# Replacements in a minibinder against aspartyl-tRNA amidotransferase

The target is aspartyl-tRNA amidotransferase from Candidatus Magasanikbacteria, possibly a single domain of it.

Target sequence: MSIRNDSKIMSLKVILLEDQKAAMKARDSEKLSVLRMLASEIKNKEIDAKQELDDSAIIKVIGSQVKKLKDALQDFVSAGRSDLQEQTQKEIEILNAYLPEQMSEEKLRELVMNIIAEVSANGKEDFPKVMGLAMQRTQGVADGNQVKEIVMQLLET

Starting binder sequence: MKKKNKDDDEKYEKIKEEVLEEIEEFLEIFRENGGSPEYSFSTLKFLAKRAVYRVPEEYDVEYNEETEIIYDFAIKYIKYRLKEIKKKQ

Backbone model:
Amino acid sequence: MSIRNDSKIMSLKVILLEDQKAAMKARDSEKLSVLRMLASEIKNKEIDAKQELDDSAIIKVIGSQVKKLKDALQDFVSAGRSDLQEQTQKEIEILNAYLPEQMSEEKLRELVMNIIAEVSANGKEDFPKVMGLAMQRTQGVADGNQVKEIVMQLLET
Amino acid sequence: MKKKNKDDDEKYEKIKEEVLEEIEEFLEIFRENGGSPEYSFSTLKFLAKRAVYRVPEEYDVEYNEETEIIYDFAIKYIKYRLKEIKKKQ
Repeated sequence: MSIRNDSKIMSLKVILLEDQKAAMKARDSEKLSVLRMLASEIKNKEIDAKQELDDSAIIKVIGSQVKKLKDALQDFVSAGRSDLQEQTQKEIEILNAYLPEQMSEEKLRELVMNIIAEVSANGKEDFPKVMGLAMQRTQGVADGNQVKEIVMQLLET
Repeated sequence: MKKKNKDDDEKYEKIKEEVLEEIEEFLEIFRENGGSPEYSFSTLKFLAKRAVYRVPEEYDVEYNEETEIIYDFAIKYIKYRLKEIKKKQ
């Protein structure tokens, strides 16, 4: 492997900064605003934590923003606002490009089974507790509907 | 005649106006969908932040102290409007 190509070991924070600069140079205002807002949220989290965020923590921030955009998207769709729907979907796509490959169903089932054992869950009355922990632990790496389905399946048995 | 240094003030007033108009659109959408005040505030706060990063780009304005003031005003505006809507229930 050539020693001339060191950029492949860049952190997610550096990648986001470089893409922000590239979006500015390309005059891609939509991507630029998304990346600037993301950078602001990362900085706010770093101030609160009094330490820099690693890639895992940044992925959780991105996942949180994607979730909020998807929630708003549902409202825009219900209102028949195709303009807001298109804008919001494009922003979701921009952020999704930075998320890791999604967790396999097999790994997600294992994670949920471990949560169920951790809290000694035994039935559907435990759904809110198990679901809350599962969503927290899969932010950015699993689809929320898929998580819901697996939690429901595993609590039924 | 108007003073020449008002061009910057006019630009920020247009940005503020556009951000507040978007907030009113979101408020109307969320109210029609039956959203709770707690959910609506969290979502509206996020959307207001998104607007103060997006709208200024249309005017070649980067996020700065003036757009931060607009964001702070937008948050107070959202709180006021949600409180007003809750009283009418």

All structures and binding outcomes here are computed predictions, not measurements.

## Lys49Gln and Tyr53Asn

Q: In the computational model, do the binder replacements Lys49Gln and Tyr53Asn tighten or loosen the complex?

A: They loosen it greatly, leaving no reliable binding arrangement. In the starting design, both residues sit on helix 2 against target Met37, and Tyr53 also touches the target's Arg36 and hydrogen-bonds to its Ser40. Asparagine is probably too short to replace that ring, though the glutamine may share the blame. The starting design remains the current lead.

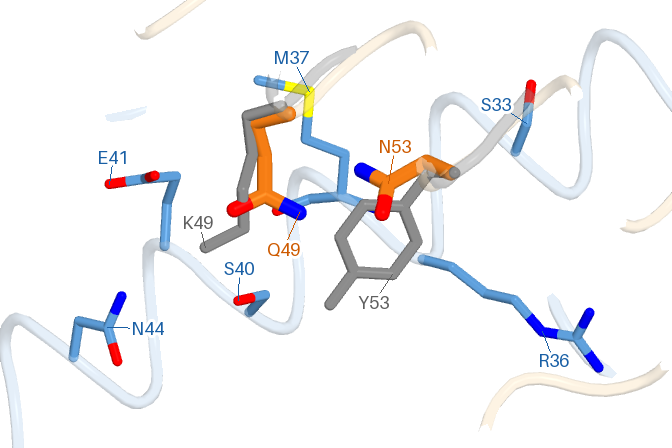
Tyr53Asn and Lys49Gln, laid onto the earlier pose near target Arg36, Met37 and Ser40, with old side chains gray, new ones orange and target residues blue. Each close-up shows one of several predicted models, with close polar atoms joined by dashes; a bond that most other predictions lack is treated as absent in the text.

## Lys49Met, Arg50Leu and Tyr53Gln

Q: Do Lys49Met, Arg50Leu and Tyr53Gln make a better or a worse predicted binder?

A: A far worse one, which the model cannot place with confidence. The original Arg50, also on helix 2, lies against target Met37 and Leu69 and forms a salt bridge with target Glu91. Leucine cannot supply that charge, and the ring at 53 disappears too, so either loss could matter.

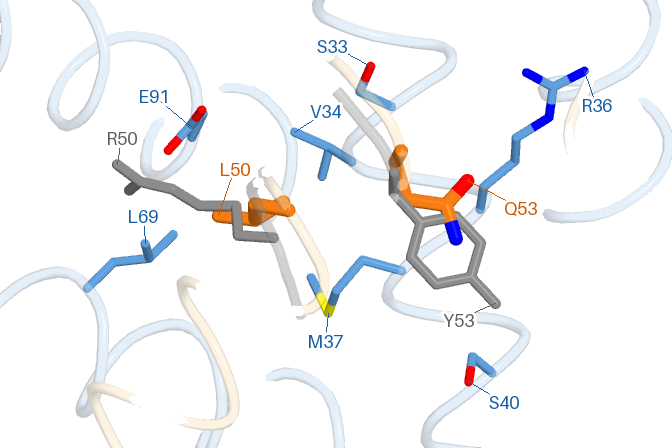
Arg50Leu and Tyr53Gln near target Met37, Ser40, Leu69 and Glu91.

## Asn33Thr, Arg50Val and Tyr53His

Q: How is the Asn33Thr, Arg50Val, Tyr53His mutant predicted to bind compared with the current lead?

A: Much more weakly, with no dependable pose. Binder Asn33, on helix 1, originally hydrogen-bonds to target Asp75, including its backbone. Threonine may not reproduce this, valine cannot pair with target Glu91, and histidine offers a smaller ring. Their effects cannot be separated.

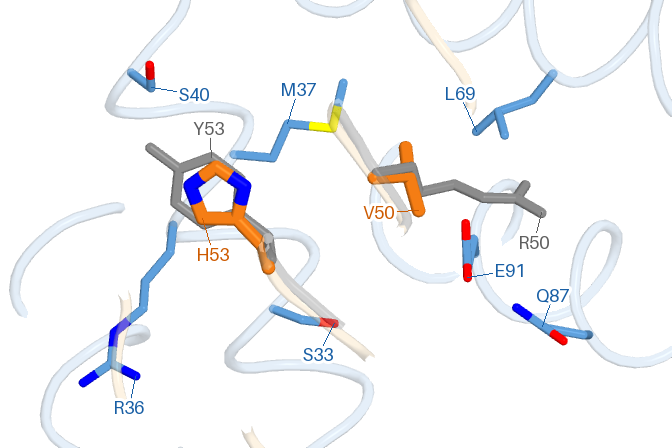
Tyr53His and Arg50Val, laid onto the earlier pose near target Met37, Ser40 and Glu91.

## Lys49Arg and Arg50Gly

Q: Is the mutant with Lys49Arg and Arg50Gly expected to bind more tightly than the current lead?

A: No; predicted binding is far weaker, and the binder's placement is uncertain. Position 49 keeps its charge, so glycine is the likelier culprit: it removes the side chain that reaches target Met37, Leu69 and Glu91, and it tends to destabilize helices.

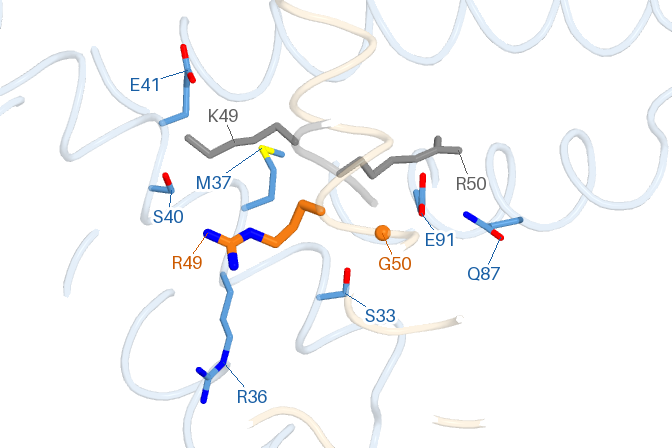
Arg50Gly and Lys49Arg near target Met37, Glu41 and Glu91.

## Phe46Trp, Arg50His and Glu57Trp

Q: What do Phe46Trp, Arg50His and Glu57Trp do to the modelled interaction?

A: They loosen it severely, and no trustworthy pose emerges. In the current lead, Phe46 on helix 2 nestles among target Met37, Gln65, Lys68 and Leu69, while Glu57 touches target Leu32 and pairs with target Arg36. The tryptophans may crowd these sites, and the mostly neutral histidine is a poor partner for target Glu91.

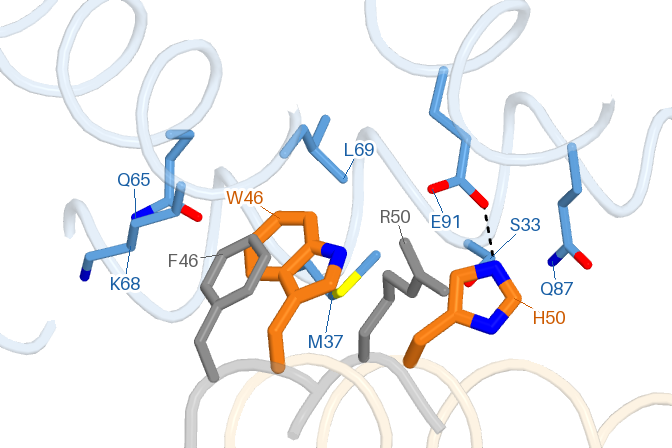
Phe46Trp and Arg50His near target Met37, Lys68, Leu69 and Glu91.

## Lys49Glu, Arg50Gln and Glu62Asp

Q: Do Lys49Glu, Arg50Gln and Glu62Asp tighten or loosen the computed complex?

A: They loosen it sharply, leaving no credible arrangement. The binder's positive charges at 49 and 50 vanish, and a negative one appears near target Glu41, which plausibly repels it. Shortening binder Glu62, a loop residue, may also strain its salt bridge with target Arg36.

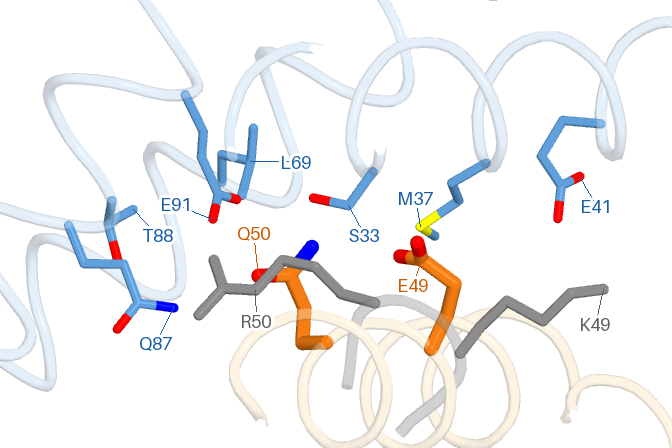
Arg50Gln and Lys49Glu, laid onto the earlier pose near target Met37, Glu41 and Glu91.

## Leu47Glu, Tyr53Phe and Glu57Gly

Q: Would you predict a better or a worse binder from Leu47Glu, Tyr53Phe and Glu57Gly?

A: A worse binder. Leu47, on helix 2, rests against target Ala72, whereas glutamate only grazes the target's Ala72 and Phe76. Gly57 gives up target Leu32 and Arg36. Phe53 keeps the ring's contacts but loses the hydrogen bond to target Ser40. A new salt bridge from binder Lys49 to target Glu41 apparently cannot compensate.

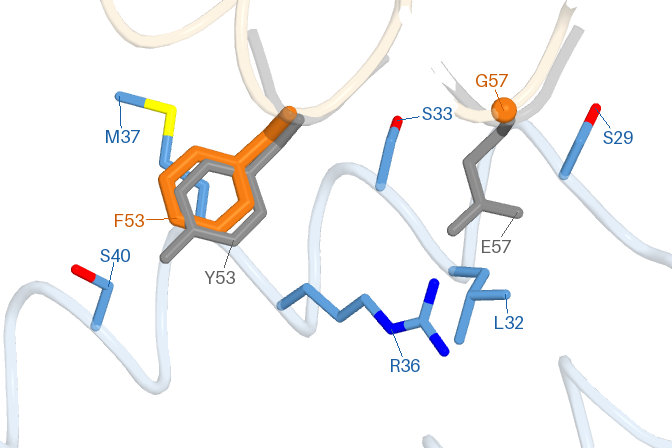
Tyr53Phe and Glu57Gly near target Leu32, Arg36, Met37 and Ser40.

## Asn33Leu and Glu57Val

Q: How does modelled binding with Asn33Leu and Glu57Val compare with that of the current lead?

A: It is tighter. Leu33 trades hydrogen bonds to target Asp75 for packing against the target's Asp75, Ser78 and Ala79. Val57 gives up the salt bridge to target Arg36 and settles against target Ser29 and Ser33. Binder Lys49 also gains a salt bridge to target Glu41.

Exposed polar contacts compete with water, so close nonpolar packing may be worth more here, although neither replacement is tested alone. Both carry forward in what is now the current lead.

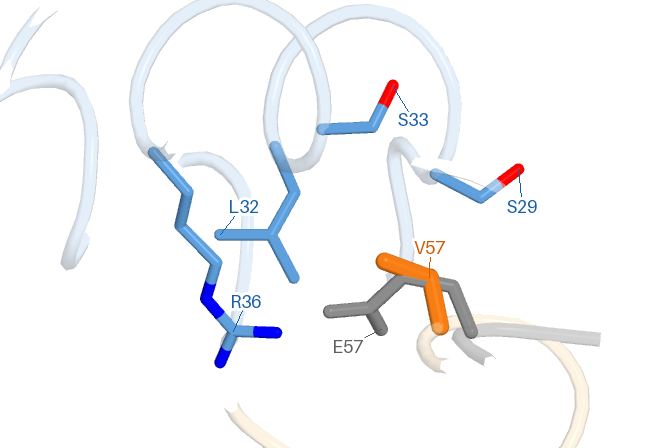
Glu57Val near target Ser29, Leu32, Ser33 and Arg36.

## Glu25Asp, Tyr39Arg and Arg50Lys

Q: Does the Glu25Asp, Tyr39Arg, Arg50Lys mutant bind more tightly than the current lead in the model?

A: Yes, it is predicted to bind more tightly. Asp25, on helix 1, preserves the salt bridge to target Arg81. On helix 2, Arg39 replaces tyrosine's hydrogen bond and packing against target Asp75 with a salt bridge. Lys50 drops a hydrogen bond to target Thr88, keeps the pairing with target Glu91 and lies against target Met37 and Leu69. Binder Lys49 adds a hydrogen bond to target Ser40.

Better charge matching is a plausible cause, but the credit cannot be divided. This mutant becomes the current lead, carrying all three replacements forward.

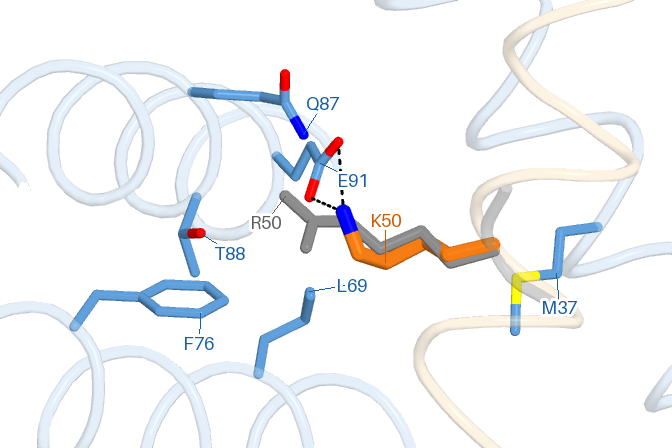
Arg50Lys near target Met37, Leu69, Thr88 and Glu91.

## Phe30Met and Tyr53Phe

Q: What are Phe30Met and Tyr53Phe predicted to do to the interaction?

A: Nothing notable; it holds. Met30, on helix 1, touches target Asp75 as phenylalanine does. Phe53 still covers target Arg36, Met37 and Ser40, although binder positions 53 and 49 both lose their hydrogen bonds to that serine. The ring thus seems to matter more than its hydroxyl. The current lead stays.

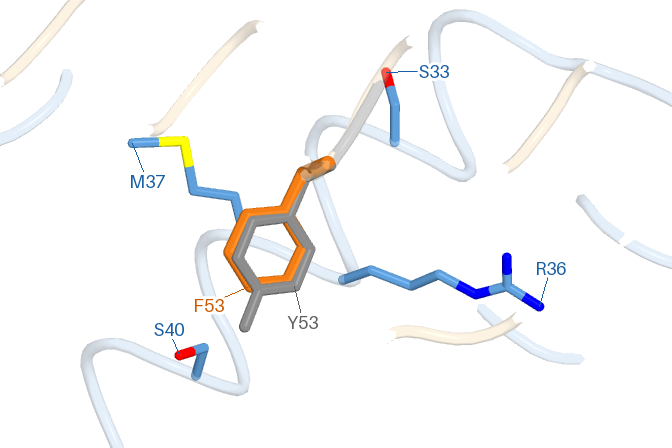
Tyr53Phe near target Arg36, Met37 and Ser40.

## Tyr53Arg and Val57Ala

Q: In the model, do Tyr53Arg and Val57Ala tighten or loosen the complex?

A: They loosen it greatly. Arg53 retains only target Met37 and may be repelled by target Arg36. Ala57 makes no lasting contact, where valine reaches target Ser29, Leu32 and Ser33. Binder Arg54 also loses its contact with target Ser33, suggesting that this whole end of the interface slackens.

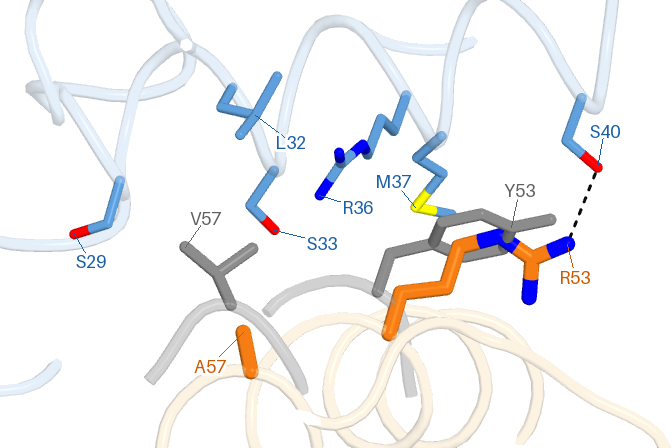
Tyr53Arg and Val57Ala near target Ser29, Leu32, Arg36 and Met37.

## Phe26Leu and Phe30Met

Q: Do Phe26Leu and Phe30Met yield a better or a worse predicted binder?

A: Neither; it stays comparable. On helix 1, Leu26 keeps phenylalanine's contact with target Phe76 but no longer reaches target Leu84. Met30 again touches target Asp75. Both positions appear to tolerate another sizeable nonpolar side chain, and the current lead is retained.

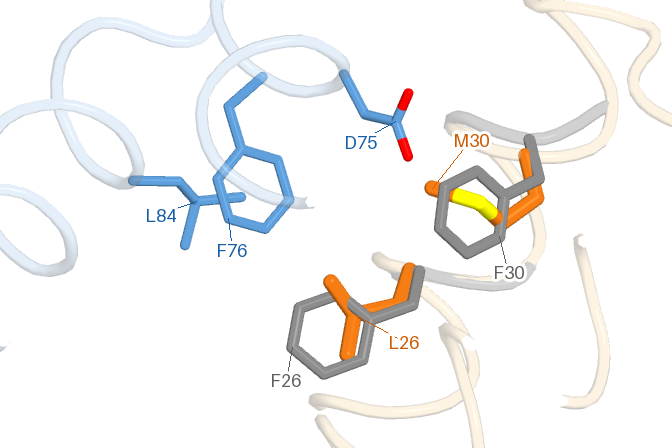
Phe26Leu and Phe30Met near target Asp75, Phe76 and Leu84.

## Phe26Met, Phe46Gln and Arg54Gln

Q: How is the Phe26Met, Phe46Gln, Arg54Gln mutant expected to bind relative to the current lead?

A: Far more weakly, and in a shifted pose. Gln46 hydrogen-bonds to target Gln65 and touches target Leu69 and Ala72, but abandons target Met37 and Lys68. Met26 stays on target Phe76, exchanging Leu84 for Ala79 and Arg81, while Gln54 still meets target Ser33. Binder Asp25 loses its salt bridge, and binder Glu22 pairs with target Arg81 instead. Removing the ring at 46 may be what unseats the binder.

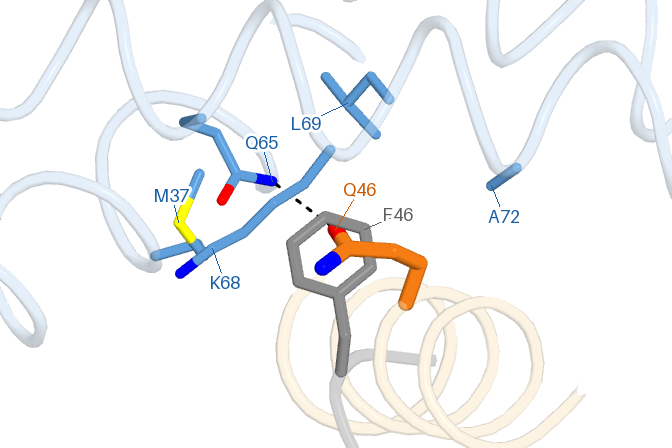
Phe46Gln near target Met37, Gln65, Lys68, Leu69 and Ala72.

## Phe26Ser, Thr43Trp and Tyr53Phe

Q: Is binding predicted to be tighter with Phe26Ser, Thr43Trp and Tyr53Phe?

A: No; it is far weaker, and the model finds no convincing placement. Phe53 is tolerated alongside Met30, so suspicion falls on the other replacements. Serine removes the nonpolar surface facing target Phe76 and Leu84. Tryptophan may not fit on helix 2 where the small Thr43 just brushes target Asp75.

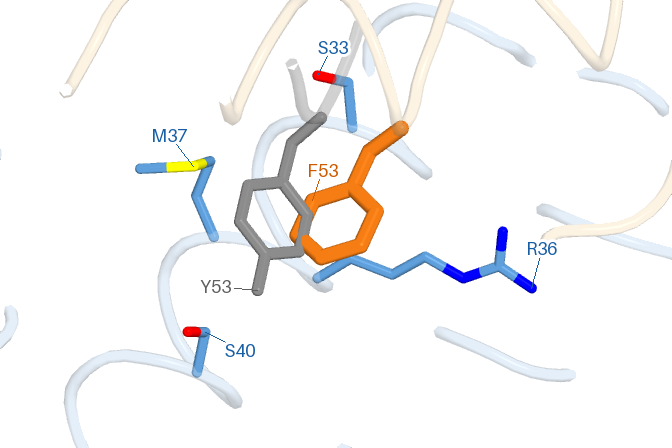
Tyr53Phe near target Arg36, Met37 and Ser40.

## Leu47Gln and Val57Glu

Q: What do Leu47Gln and Val57Glu do to the computed interaction?

A: They loosen it substantially. Leu47 in the current lead leans on target Phe76, which glutamine only skims. Glu57 restores the original salt bridge to target Arg36 but forfeits valine's contacts with target Ser29, Leu32 and Ser33. Binder Lys49 also loses its pairing with target Glu41. The recovered bridge seems a poor exchange for these losses.

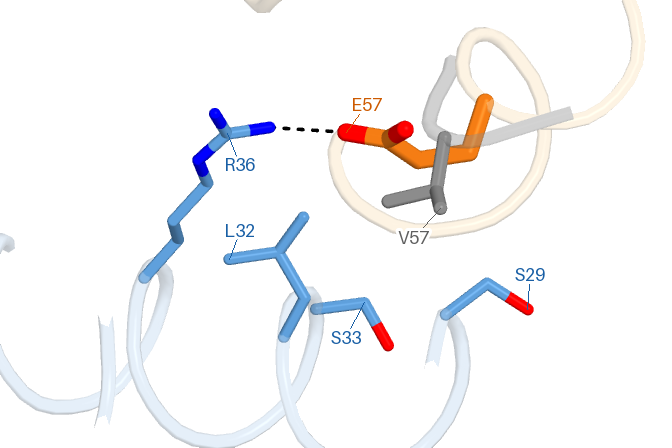
Val57Glu near target Ser29, Leu32, Ser33 and Arg36.

## Arg39Thr, Leu47Trp and Arg54His

Q: Do Arg39Thr, Leu47Trp and Arg54His tighten or loosen the modelled complex?

A: They loosen it greatly. Thr39 loses the salt bridge to target Asp75 and finds no substitute. His54 makes only glancing contact with target Ser33 and Gln87. Trp47 actually touches more of the target than leucine does, adding Leu69 and Ala72 to Phe76. That extra contact may be outweighed by the losses, or its bulk may itself be unhelpful.

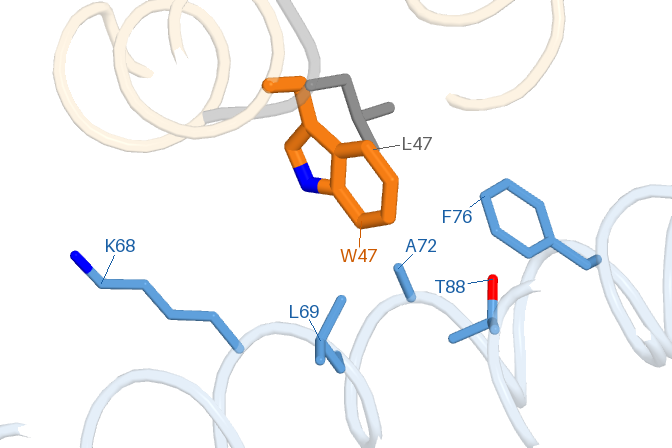
Leu47Trp near target Leu69, Ala72 and Phe76.

## Phe46Asp and Glu62Val

Q: Is a binder with Phe46Asp and Glu62Val predicted to be better or worse?

A: Much worse. Asp46 keeps contact with target Met37 and forms a salt bridge with target Lys68, but it loses target Leu69 and sits near the like charge of target Glu41. Binder Lys49 no longer pairs with that glutamate. Val62 touches target Met24 instead of bridging to target Arg36. Lost packing and poorer charge matching probably both contribute.

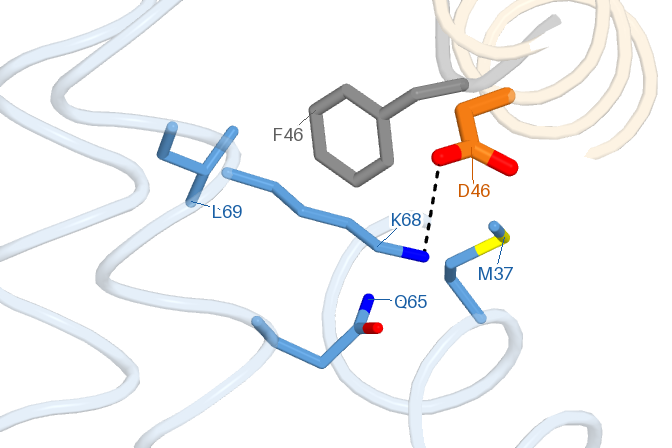
Phe46Asp near target Met37, Lys68 and Leu69.

## Leu33Lys and Lys50Arg

Q: How does the Leu33Lys, Lys50Arg mutant bind in the model compared with the current lead?

A: It binds more weakly. Lys33 touches target Asp75 without forming a salt bridge and loses target Ser78 and Ala79. Arg50 keeps lysine's contacts and adds a hydrogen bond to target Thr88, while binder Lys49 loses its bond to target Ser40. Reduced packing at 33 is the more evident explanation, though it is not isolated.

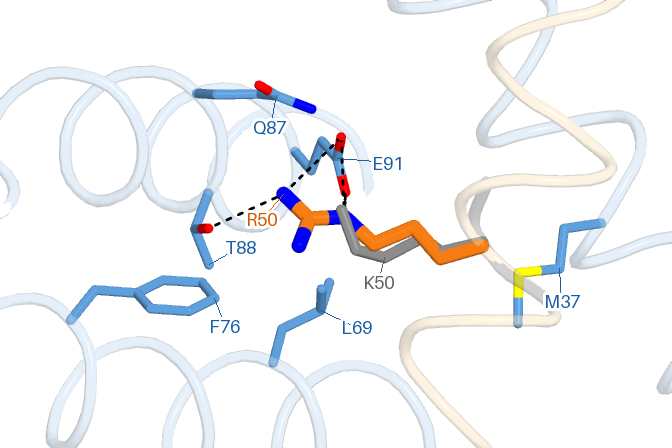
Lys50Arg near target Met37, Leu69, Thr88 and Glu91.

## The final design

The best design overall carries Glu25Asp, Asn33Leu, Tyr39Arg, Arg50Lys and Glu57Val. It is predicted to bind far better than the starting design, with a confidently modelled interface.

Final binder sequence: MKKKNKDDDEKYEKIKEEVLEEIEDFLEIFRELGGSPERSFSTLKFLAKKAVYRVPVEYDVEYNEETEIIYDFAIKYIKYRLKEIKKKQ

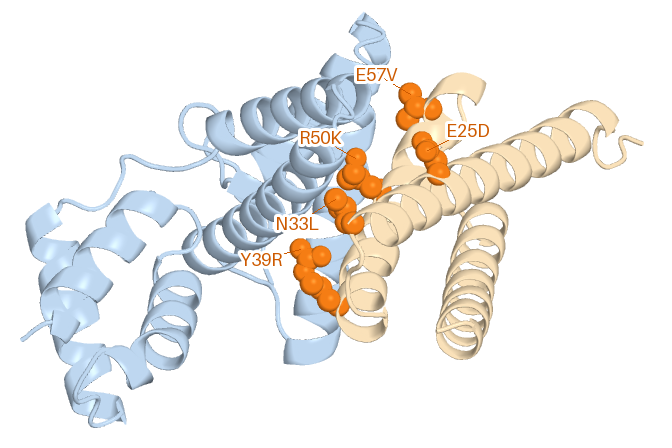
The whole final complex, with the target pale blue, the binder pale orange and side chains that differ from the start as orange spheres.

## What this target wants from a binder

Because every mutant combines replacements, these preferences are inferences. The predictions favor aromatic rings on binder helix 2: phenylalanine at 46 against target Met37, Lys68 and Leu69, and tyrosine or phenylalanine at 53 over target Arg36, Met37 and Ser40.

Around these, they favor nonpolar side chains. Binder Phe26 or Leu26, Ile29 and Leu47 meet target Phe76, and Phe30 or Met30 meets target Asp75. Binder Leu33 reaches target Ser78 and Ala79, while Val57 covers target Ser29, Leu32 and Ser33.

They also favor matched charges. Binder Arg39, Lys49 and Lys50 pair with target Asp75, Glu41 and Glu91, respectively, and binder Asp25 and Glu62 pair with target Arg81 and Arg36. Arginine also makes the salt bridge from position 50.

The predictions argue against removing the positive charge at binder position 50, putting polar side chains at 46 or 47, replacing the six-membered ring at 53, or shrinking 57 to alanine or glycine. Every mutant that adds a tryptophan also fares badly. A new salt bridge or hydrogen bond is no assurance of better predicted binding when it costs close packing.